The target is the sulfurtransferase complex subunit TusC from Idiomarinaceae.

Target sequence: MLMFHFTKPANHASARQGLDMLLMAVSLDQPCCALYSGEALEQLLKPLSSFDPLKKIGMLDAVFDFADIYVDSASFTAMNVSVDNFRVPVKVIDSAEIDRLNSQAKHKLLF

Starting nanobody, numbered sequentially: QVQLQESGGGLVQAGGSLRLSCAASGNISSSDPTGWYRQAPGKEREFVAAIKSKGKTYYADSVKGRFTISRDNAKNTVYLQMNSLKPEDTAVYYCASVFTGYWGQGTQVTVSS

Backbone model:
């Protein structure tokens, strides 16, 4: 399994670079998951303006039925928003589940 | 430090051909799933082609039939053969290694009419 770990804010180049890599992995049927923590939760929010460099996040759900999109529960709580504010369905997970995913990951990719 | 190095870009007339190379080094293997993206000025980076570990290939509709992705594992290199080039193929072409998450620095392709 490939783990895509997003940690950068929405305006960081790593956000777009990581998303394009994740979309390629998913389209190639590579077993993978995406974990968003810290500032990266910004990437999952619905855009506030017409400028949306991360609009392709929606393809994960709409085109590929990719359901393995995880959000760190501590980061989610600190952000104080509803999952309805996110542009795609996510699974909010705690540190124990994150540790399990890390142990299953053959490749861990940090963005 | 560069772990993926693109080469083979340049200026070519419409209808011409180029072969891009993506040379992997260090801990990156060309036998891993590898892909090509491109970015034209003012546009988003778009998928071009990819090759899986077992050799199955994928292409964007805009390049299908004109571009061919291949690999030479002895040289640790992935190739993109680009035939029947059009001005709309003008872009910086990037290779990417899926298992490592690395992108190359890019090589410029310019197709003149």
């Amino acid at each position: 399994m490939l783990m895509f770990h997003f940690t950068k804010p929405a305006n960081h180049a790593s956000a777009r670079q990581g998303l394009d890599m994740l979309l390629m992995a998913v389209s190639l049927d590579q077993p993978c998951c995406a974990l968003y923590s810290g500032e990266a939760l910004e990437q999952l929010l619905k855009p506030l303006s017409s400028f949306d460099p991360l609009k392709k996040i929606g393809m994960l759900d709409a085109v590929f039925d990719f359901a393995d999109i995880y959000v760190d529960s501590a980061s989610f709580t600190a952000m104080n928003v509803s999952v309805d504010n996110f542009r795609v369905p996510v699974k909010v997970i705690d540190s124990a589940e994150i540790d399990r995913l890390n142990s299953q990951a053959k490749h861990k990719l940090l963005f | 430090q560069v772990q993926l190095q693109e080469s083979g870009g340049g200026l070519v007339q419409a209808g011409g051909s180029l072969r891009l190379s993506c040379a992997a080094s260090g801990n990156i293997s060309s036998s891993d799933p590898t892909g090509w993206y491109r970015q034209a000025p003012g546009k988003e980076r778009e998928f071009v082609a990819a090759i899986k570990s077992k050799g199955k290939t994928y292409y964007a509709d805009s390049v299908k039939g004109r571009f061919t992705i291949s690999r030479d594992n002895a040289k640790n290199t992935v190739y993109l053969q680009m035939n029947s080039l059009k001005p709309e193929d003008t872009a910086v072409y990037y290779c990417a290694s899926v298992f490592t998450g690395y992108w190359g620095q890019g090589t410029q392709v310019t197709v003149s009419s």

All structures and binding outcomes here are computed rather than measured, and may be mistaken.

## Variant 1: Y58K, F99E

Two binder aromatics become charged: Tyr58 in CDR2, which rests on target Leu28, and Phe99 in CDR3, which lies against target Leu2 and His107. The predicted classification is affinity-reducing, and the starting design remains the incumbent. No reliable binding geometry emerges. Charges probably suit these largely nonpolar contacts poorly, though neither replacement is isolated.

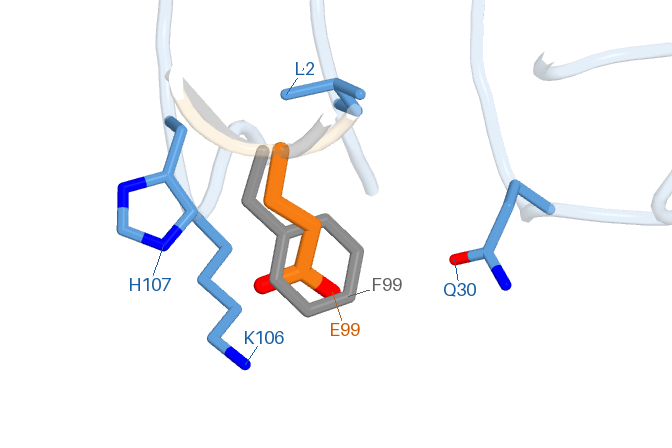
F99E near target Leu2, Gln30 and His107, with the old side chain gray, the new one orange and target residues blue. In every panel, a dashed line is a polar contact in that particular model; the description keeps to bonds found in a majority of the models.

## Variant 2: K56R, F99E

Binder Lys56, a CDR2 residue without a stable contact, becomes arginine, while glutamate again replaces Phe99 beside target Leu2 and His107. In summary, predicted binding moves sharply downward, and the incumbent stays. The new contacts are uncertain. F99E is common to both setbacks, which suggests that losing the ring is costly.

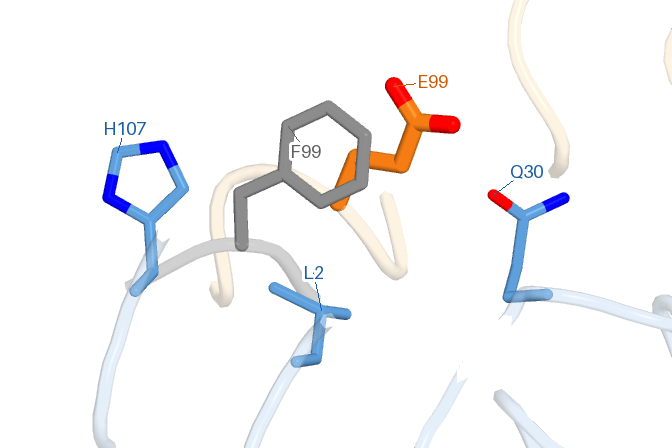
F99E beside target Leu2, Gln30 and His107.

## Variant 3: G35A, Y58W

Binder Gly35 in CDR1, which grazes target Met24, gains a methyl group, and Tyr58, on target Leu28, grows to tryptophan. The consequence is much worse computed binding, so neither is kept. The nanobody cannot be placed with confidence; one or both sites may lack room for extra bulk.

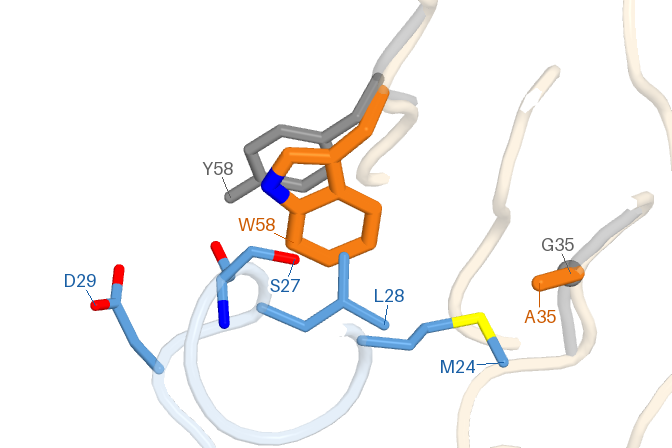
Y58W and G35A, overlaid on the incumbent's pose, with target Met24, Ser27 and Leu28.

## Variant 4: A96L, G101R

Two small CDR3 residues grow: Ala96, which contacts target Met21, and Gly101, which brushes target Met21, Leu109 and Phe111. Applied to the incumbent, the pair is predicted to strongly disfavor binding and is dropped. No dependable complex results. Leucine may crowd the methionine, or arginine may bring a charge into nonpolar surroundings.

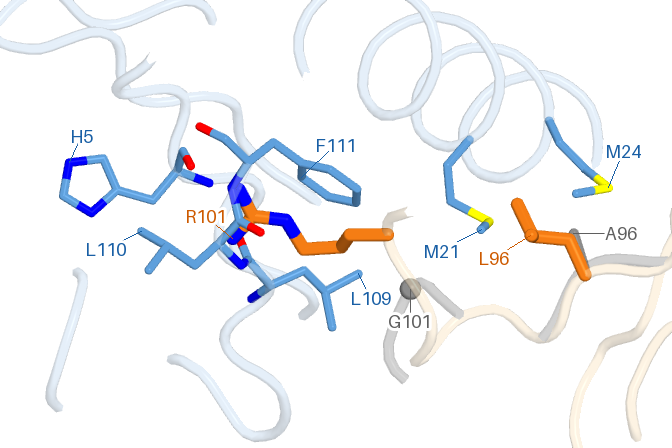
A96L and G101R, overlaid on the incumbent's pose, with target Met21, Leu109 and Phe111.

## Variant 5: P33I, K56R

Binder Pro33 in CDR1, in faint contact with target Leu28 and Gln30, becomes isoleucine, and the unengaged binder Lys56 becomes arginine. The variant is classed as affinity-enhancing in the prediction and becomes the incumbent.

Ile33 nestles against target Met24, Ala25, Leu28 and Gln30, while Arg56 forms a salt bridge with target Asp29. Binder Phe47 and Ala50 now meet target Met24, and Tyr58 reaches target Ser27. Binder Ala50 and Lys52 give up their packing against target Leu28, and Lys52 loses its hydrogen bond to that residue's backbone.

The branched isoleucine plausibly covers the nonpolar helix face better, with arginine pairing at the adjacent acidic loop. Their shares cannot be separated, and K56R did not rescue F99E earlier.

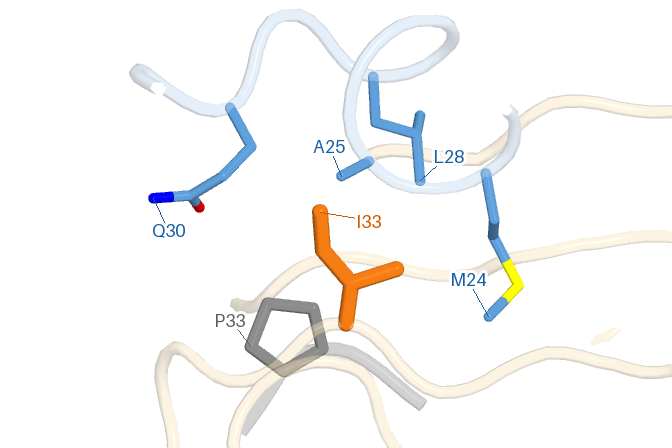
P33I with target Met24, Ala25, Leu28 and Gln30.

## Variant 6: V98I, G101S

In CDR3, Val98, which presses on target Met24, gains a carbon, and Gly101, at the fringe of target Met21 and Leu109, becomes serine. The direction of modelled binding is steeply downward, and both are discarded. The interface is unresolved, but such small additions hint that this loop fits tightly or needs glycine's flexibility.

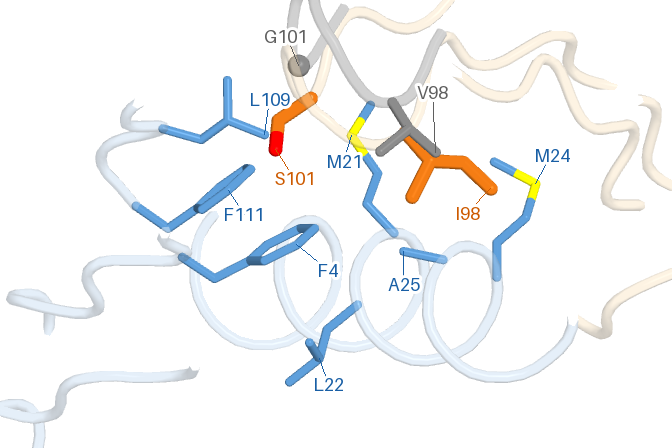
V98I and G101S, overlaid on the incumbent's pose, with target Met21, Met24 and Leu109.

## Variant 7: A50F, I51Y

Aromatics replace two CDR2 residues: Ala50, against target Met24, and Ile51, which only skims target Leu28. With these replacements, predicted binding worsens greatly, and the incumbent holds. No trustworthy contacts can be read. A phenyl ring may not fit where alanine's methyl meets the helix.

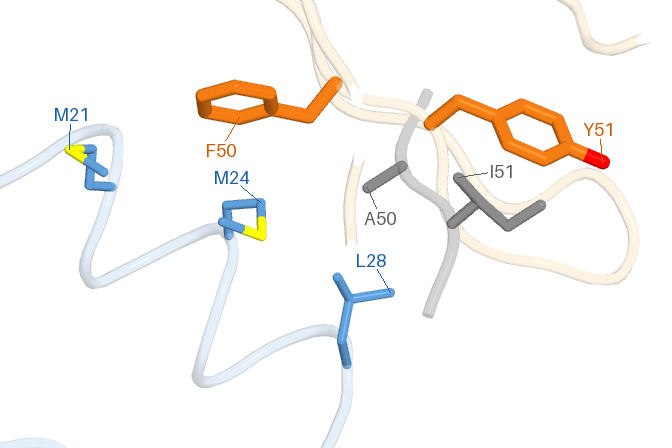
A50F and I51Y with target Met21, Met24 and Leu28.

## Variant 8: Y58T, S97I

Binder Tyr58, lying across target Ser27 and Leu28, shrinks to threonine, and Ser97 in CDR3, just touching target Met21, becomes isoleucine. Together they heavily disfavor computed binding and are set aside. The binder's placement is uncertain. Threonine may offer too little nonpolar surface, or isoleucine may disturb the base of CDR3.

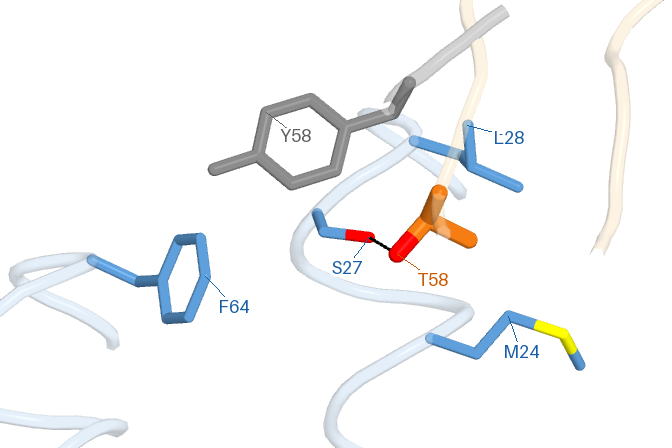
Y58T with target Met24, Ser27, Leu28 and Phe64.

## Variant 9: I51T, K52R

In CDR2, Ile51 lightly contacts target Leu28, and Lys52 skirts target Leu28 through Pro31; they become threonine and arginine. The computed classification is affinity-reducing, so the incumbent stays.

Arg52 hydrogen-bonds to target Gln30 and the Leu28 backbone, and Thr51 keeps the light contact, but binder Phe47 loses its hold on target Met24. New polar bonds at the edge may not repay lost nonpolar packing.

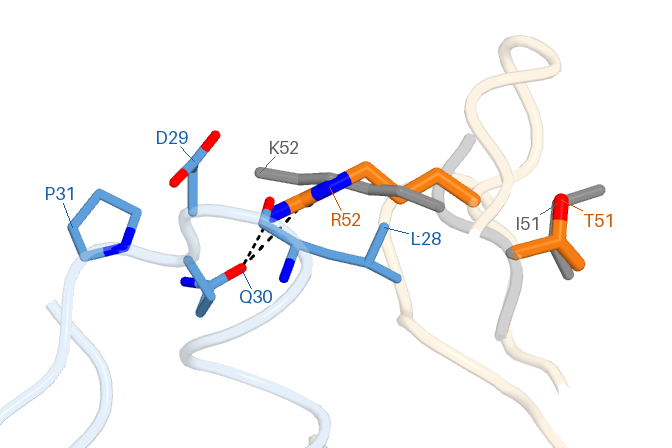
K52R and I51T with target Leu28, Asp29, Gln30 and Pro31.

## Variant 10: Y58S, G101V

Serine replaces binder Tyr58 over target Ser27 and Leu28, and valine replaces Gly101, which grazes target Met21 and Leu109. In summary, expected binding falls a long way, and neither is retained. No convincing arrangement appears. The result echoes earlier variants with a small polar residue at 58 or a side chain at 101, so either could be responsible.

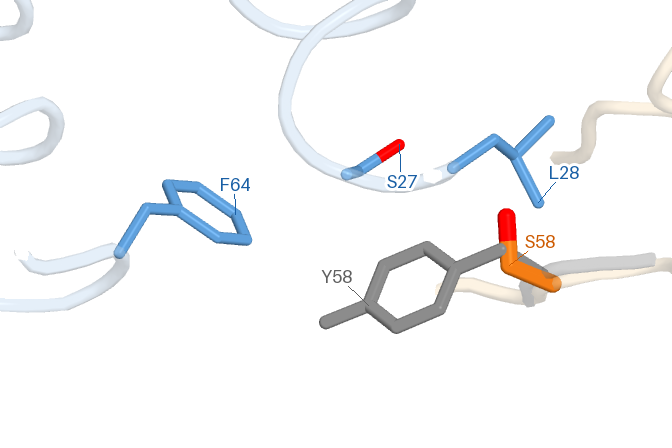
Y58S, overlaid on the incumbent's pose, with target Ser27, Leu28 and Phe64.

## Variant 11: A50V, A96W

Two binder alanines enlarge: Ala50, seated on target Met24, and Ala96, now only brushing target Met21 and Met24. The modelled consequence is far weaker binding, and the pair is dropped. Contacts cannot be assigned. Each position has now been enlarged in two losing variants, consistent with little space against the helix.

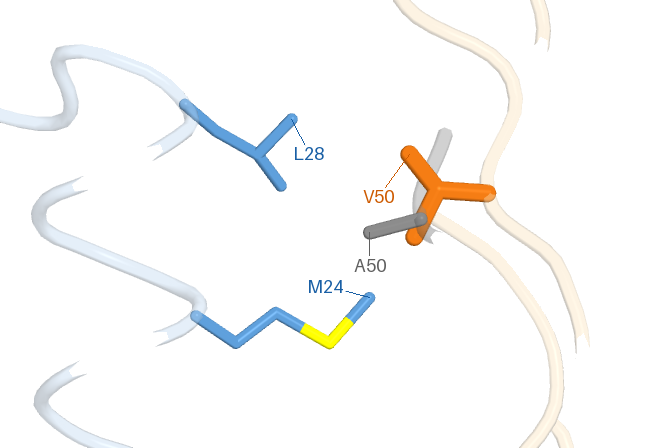
A50V with target Met24 and Leu28.

## Variant 12: I51P, F99N

Binder Ile51, marginally touching target Leu28, becomes proline, and Phe99, against target Leu2, Gln30 and His107, becomes asparagine. Applied to the incumbent, these strongly disfavor predicted binding and are not carried forward. The geometry is unreliable. Proline could distort the strand entering CDR2, while asparagine probably cannot supply the ring's broad nonpolar surface.

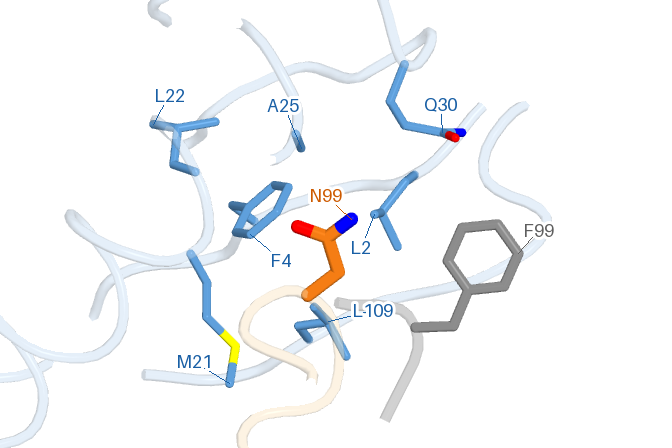
F99N, overlaid on the incumbent's pose, with target Leu2, Phe4 and Gln30.

## Variant 13: G35R, T57E

Charges arrive at binder Gly35, which skims target Met24, and at Thr57 in CDR2, which skims target Leu28. The prediction classes this variant as strongly affinity-reducing, leaving the incumbent in place. There is no clear docking to inspect, but arginine is probably too large and polar beside the methionine.

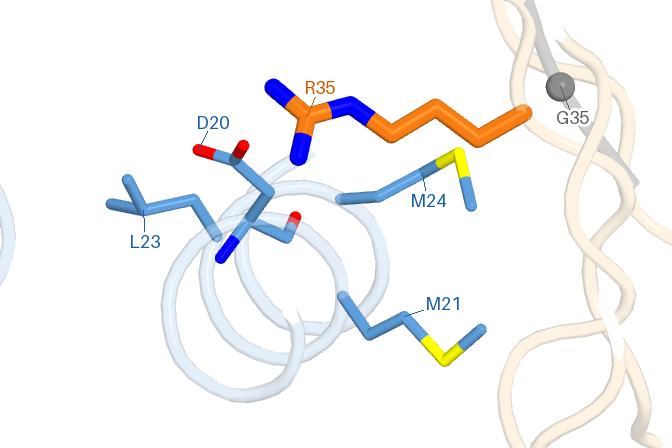
G35R, overlaid on the incumbent's pose, with target Asp20, Met21 and Met24.

## Variant 14: T34M, Y58L

Binder Thr34 in CDR1, in slight contact with target Met24, becomes methionine, and Tyr58, resting on target Ser27 and Leu28, becomes leucine. The direction of predicted binding is upward, and this variant becomes the incumbent.

Met34 has no lasting target contact, and Leu58 only grazes target Ser27 and Leu28. In the binder framework, Trp103 regains a hydrogen bond to the backbone of target Gln17, while Arg45 loses its backbone hydrogen bond to target Lys56. These contacts do not explain the gain. One or both replacements may subtly change how the binder sits.

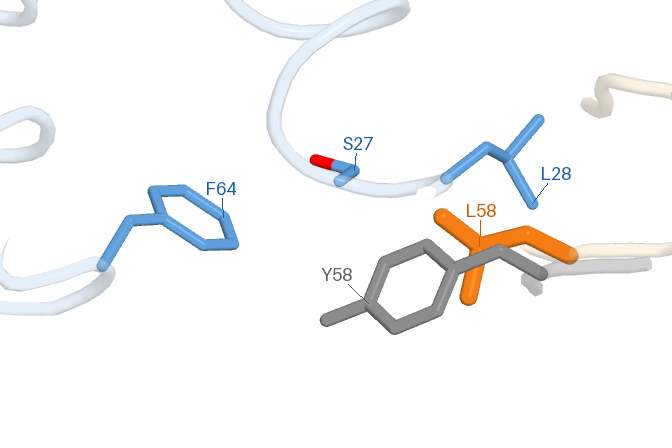
Y58L with target Ser27, Leu28 and Phe64.

## Variant 15: L58Y, G101P

Binder Leu58, lightly touching target Ser27 and Leu28, reverts to tyrosine, and Gly101, brushing target Met21, Leu109 and Phe111, becomes proline. Computed binding worsens severely as a result, and the incumbent stands. No credible complex emerges. Since earlier incumbents tolerate Tyr58, proline's restriction of the CDR3 backbone is the likelier cause.

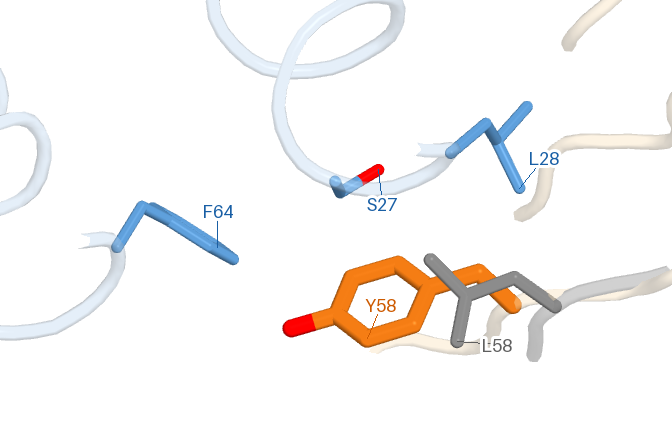
L58Y with target Ser27, Leu28 and Phe64.

## Variant 16: K52T, V98L

Threonine replaces binder Lys52 at the margin of target Leu28, Asp29 and Gln30, and leucine replaces Val98 on target Met24. The pair is expected to greatly disfavor binding and is discarded. Its contacts remain undetermined. As with V98I, an extra carbon may crowd the helix, though K52T could also contribute.

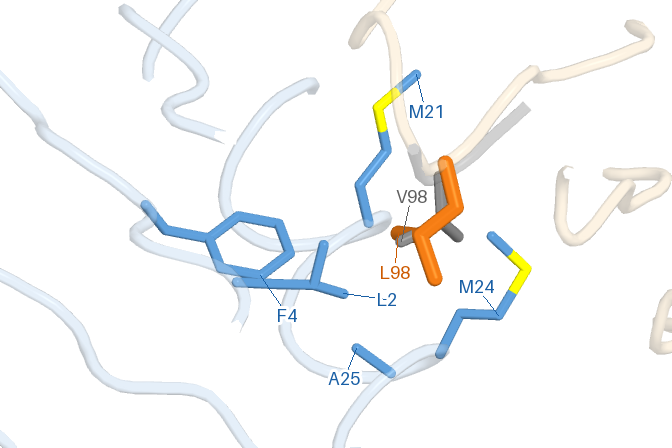
V98L with target Met21, Met24 and Ala25.

## What the predictions favor

The best design is variant 14, carrying P33I, T34M, K56R and Y58L. Its predicted binding is far better than that of the start, and its interface is modelled with moderate confidence.

Final sequence: QVQLQESGGGLVQAGGSLRLSCAASGNISSSDIMGWYRQAPGKEREFVAAIKSKGRTLYADSVKGRFTISRDNAKNTVYLQMNSLKPEDTAVYYCASVFTGYWGQGTQVTVSS

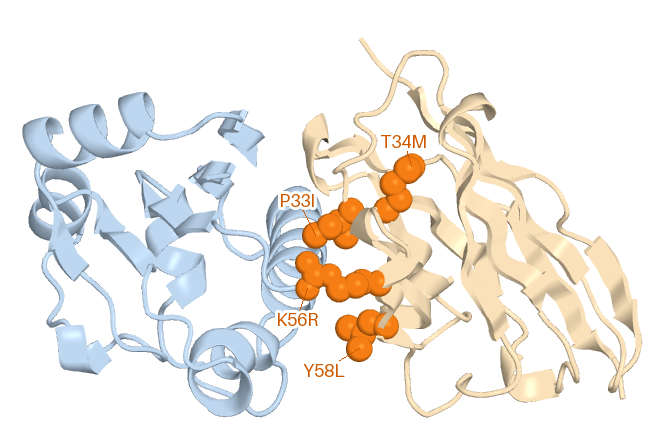
The final complex, with the target pale blue, the binder pale orange and side chains that differ from the start as orange spheres.

The predictions favor a close nonpolar fit around target Met24, supplied by binder Ile33, Phe47, Ala50 and Val98, with Ile33 extending to target Leu28 and Gln30. Aromatics flank this patch. Binder Phe99 covers target Leu2, Gln30 and His107, while framework Tyr37 and Trp103 combine packing with hydrogen bonds to the backbones of target Asp20 and Gln17, respectively. At the binder's edge, the favored combination has leucine at 58 and arginine at 56, although the salt bridge to target Asp29 is not among the final design's main contacts.

Because the replacements come in pairs, advice on single positions is an inference. The predictions favor keeping binder Gly35, Ala50, Ala96 and Gly101 small and Val98 no larger, and avoiding charged or small polar side chains at 58 and 99.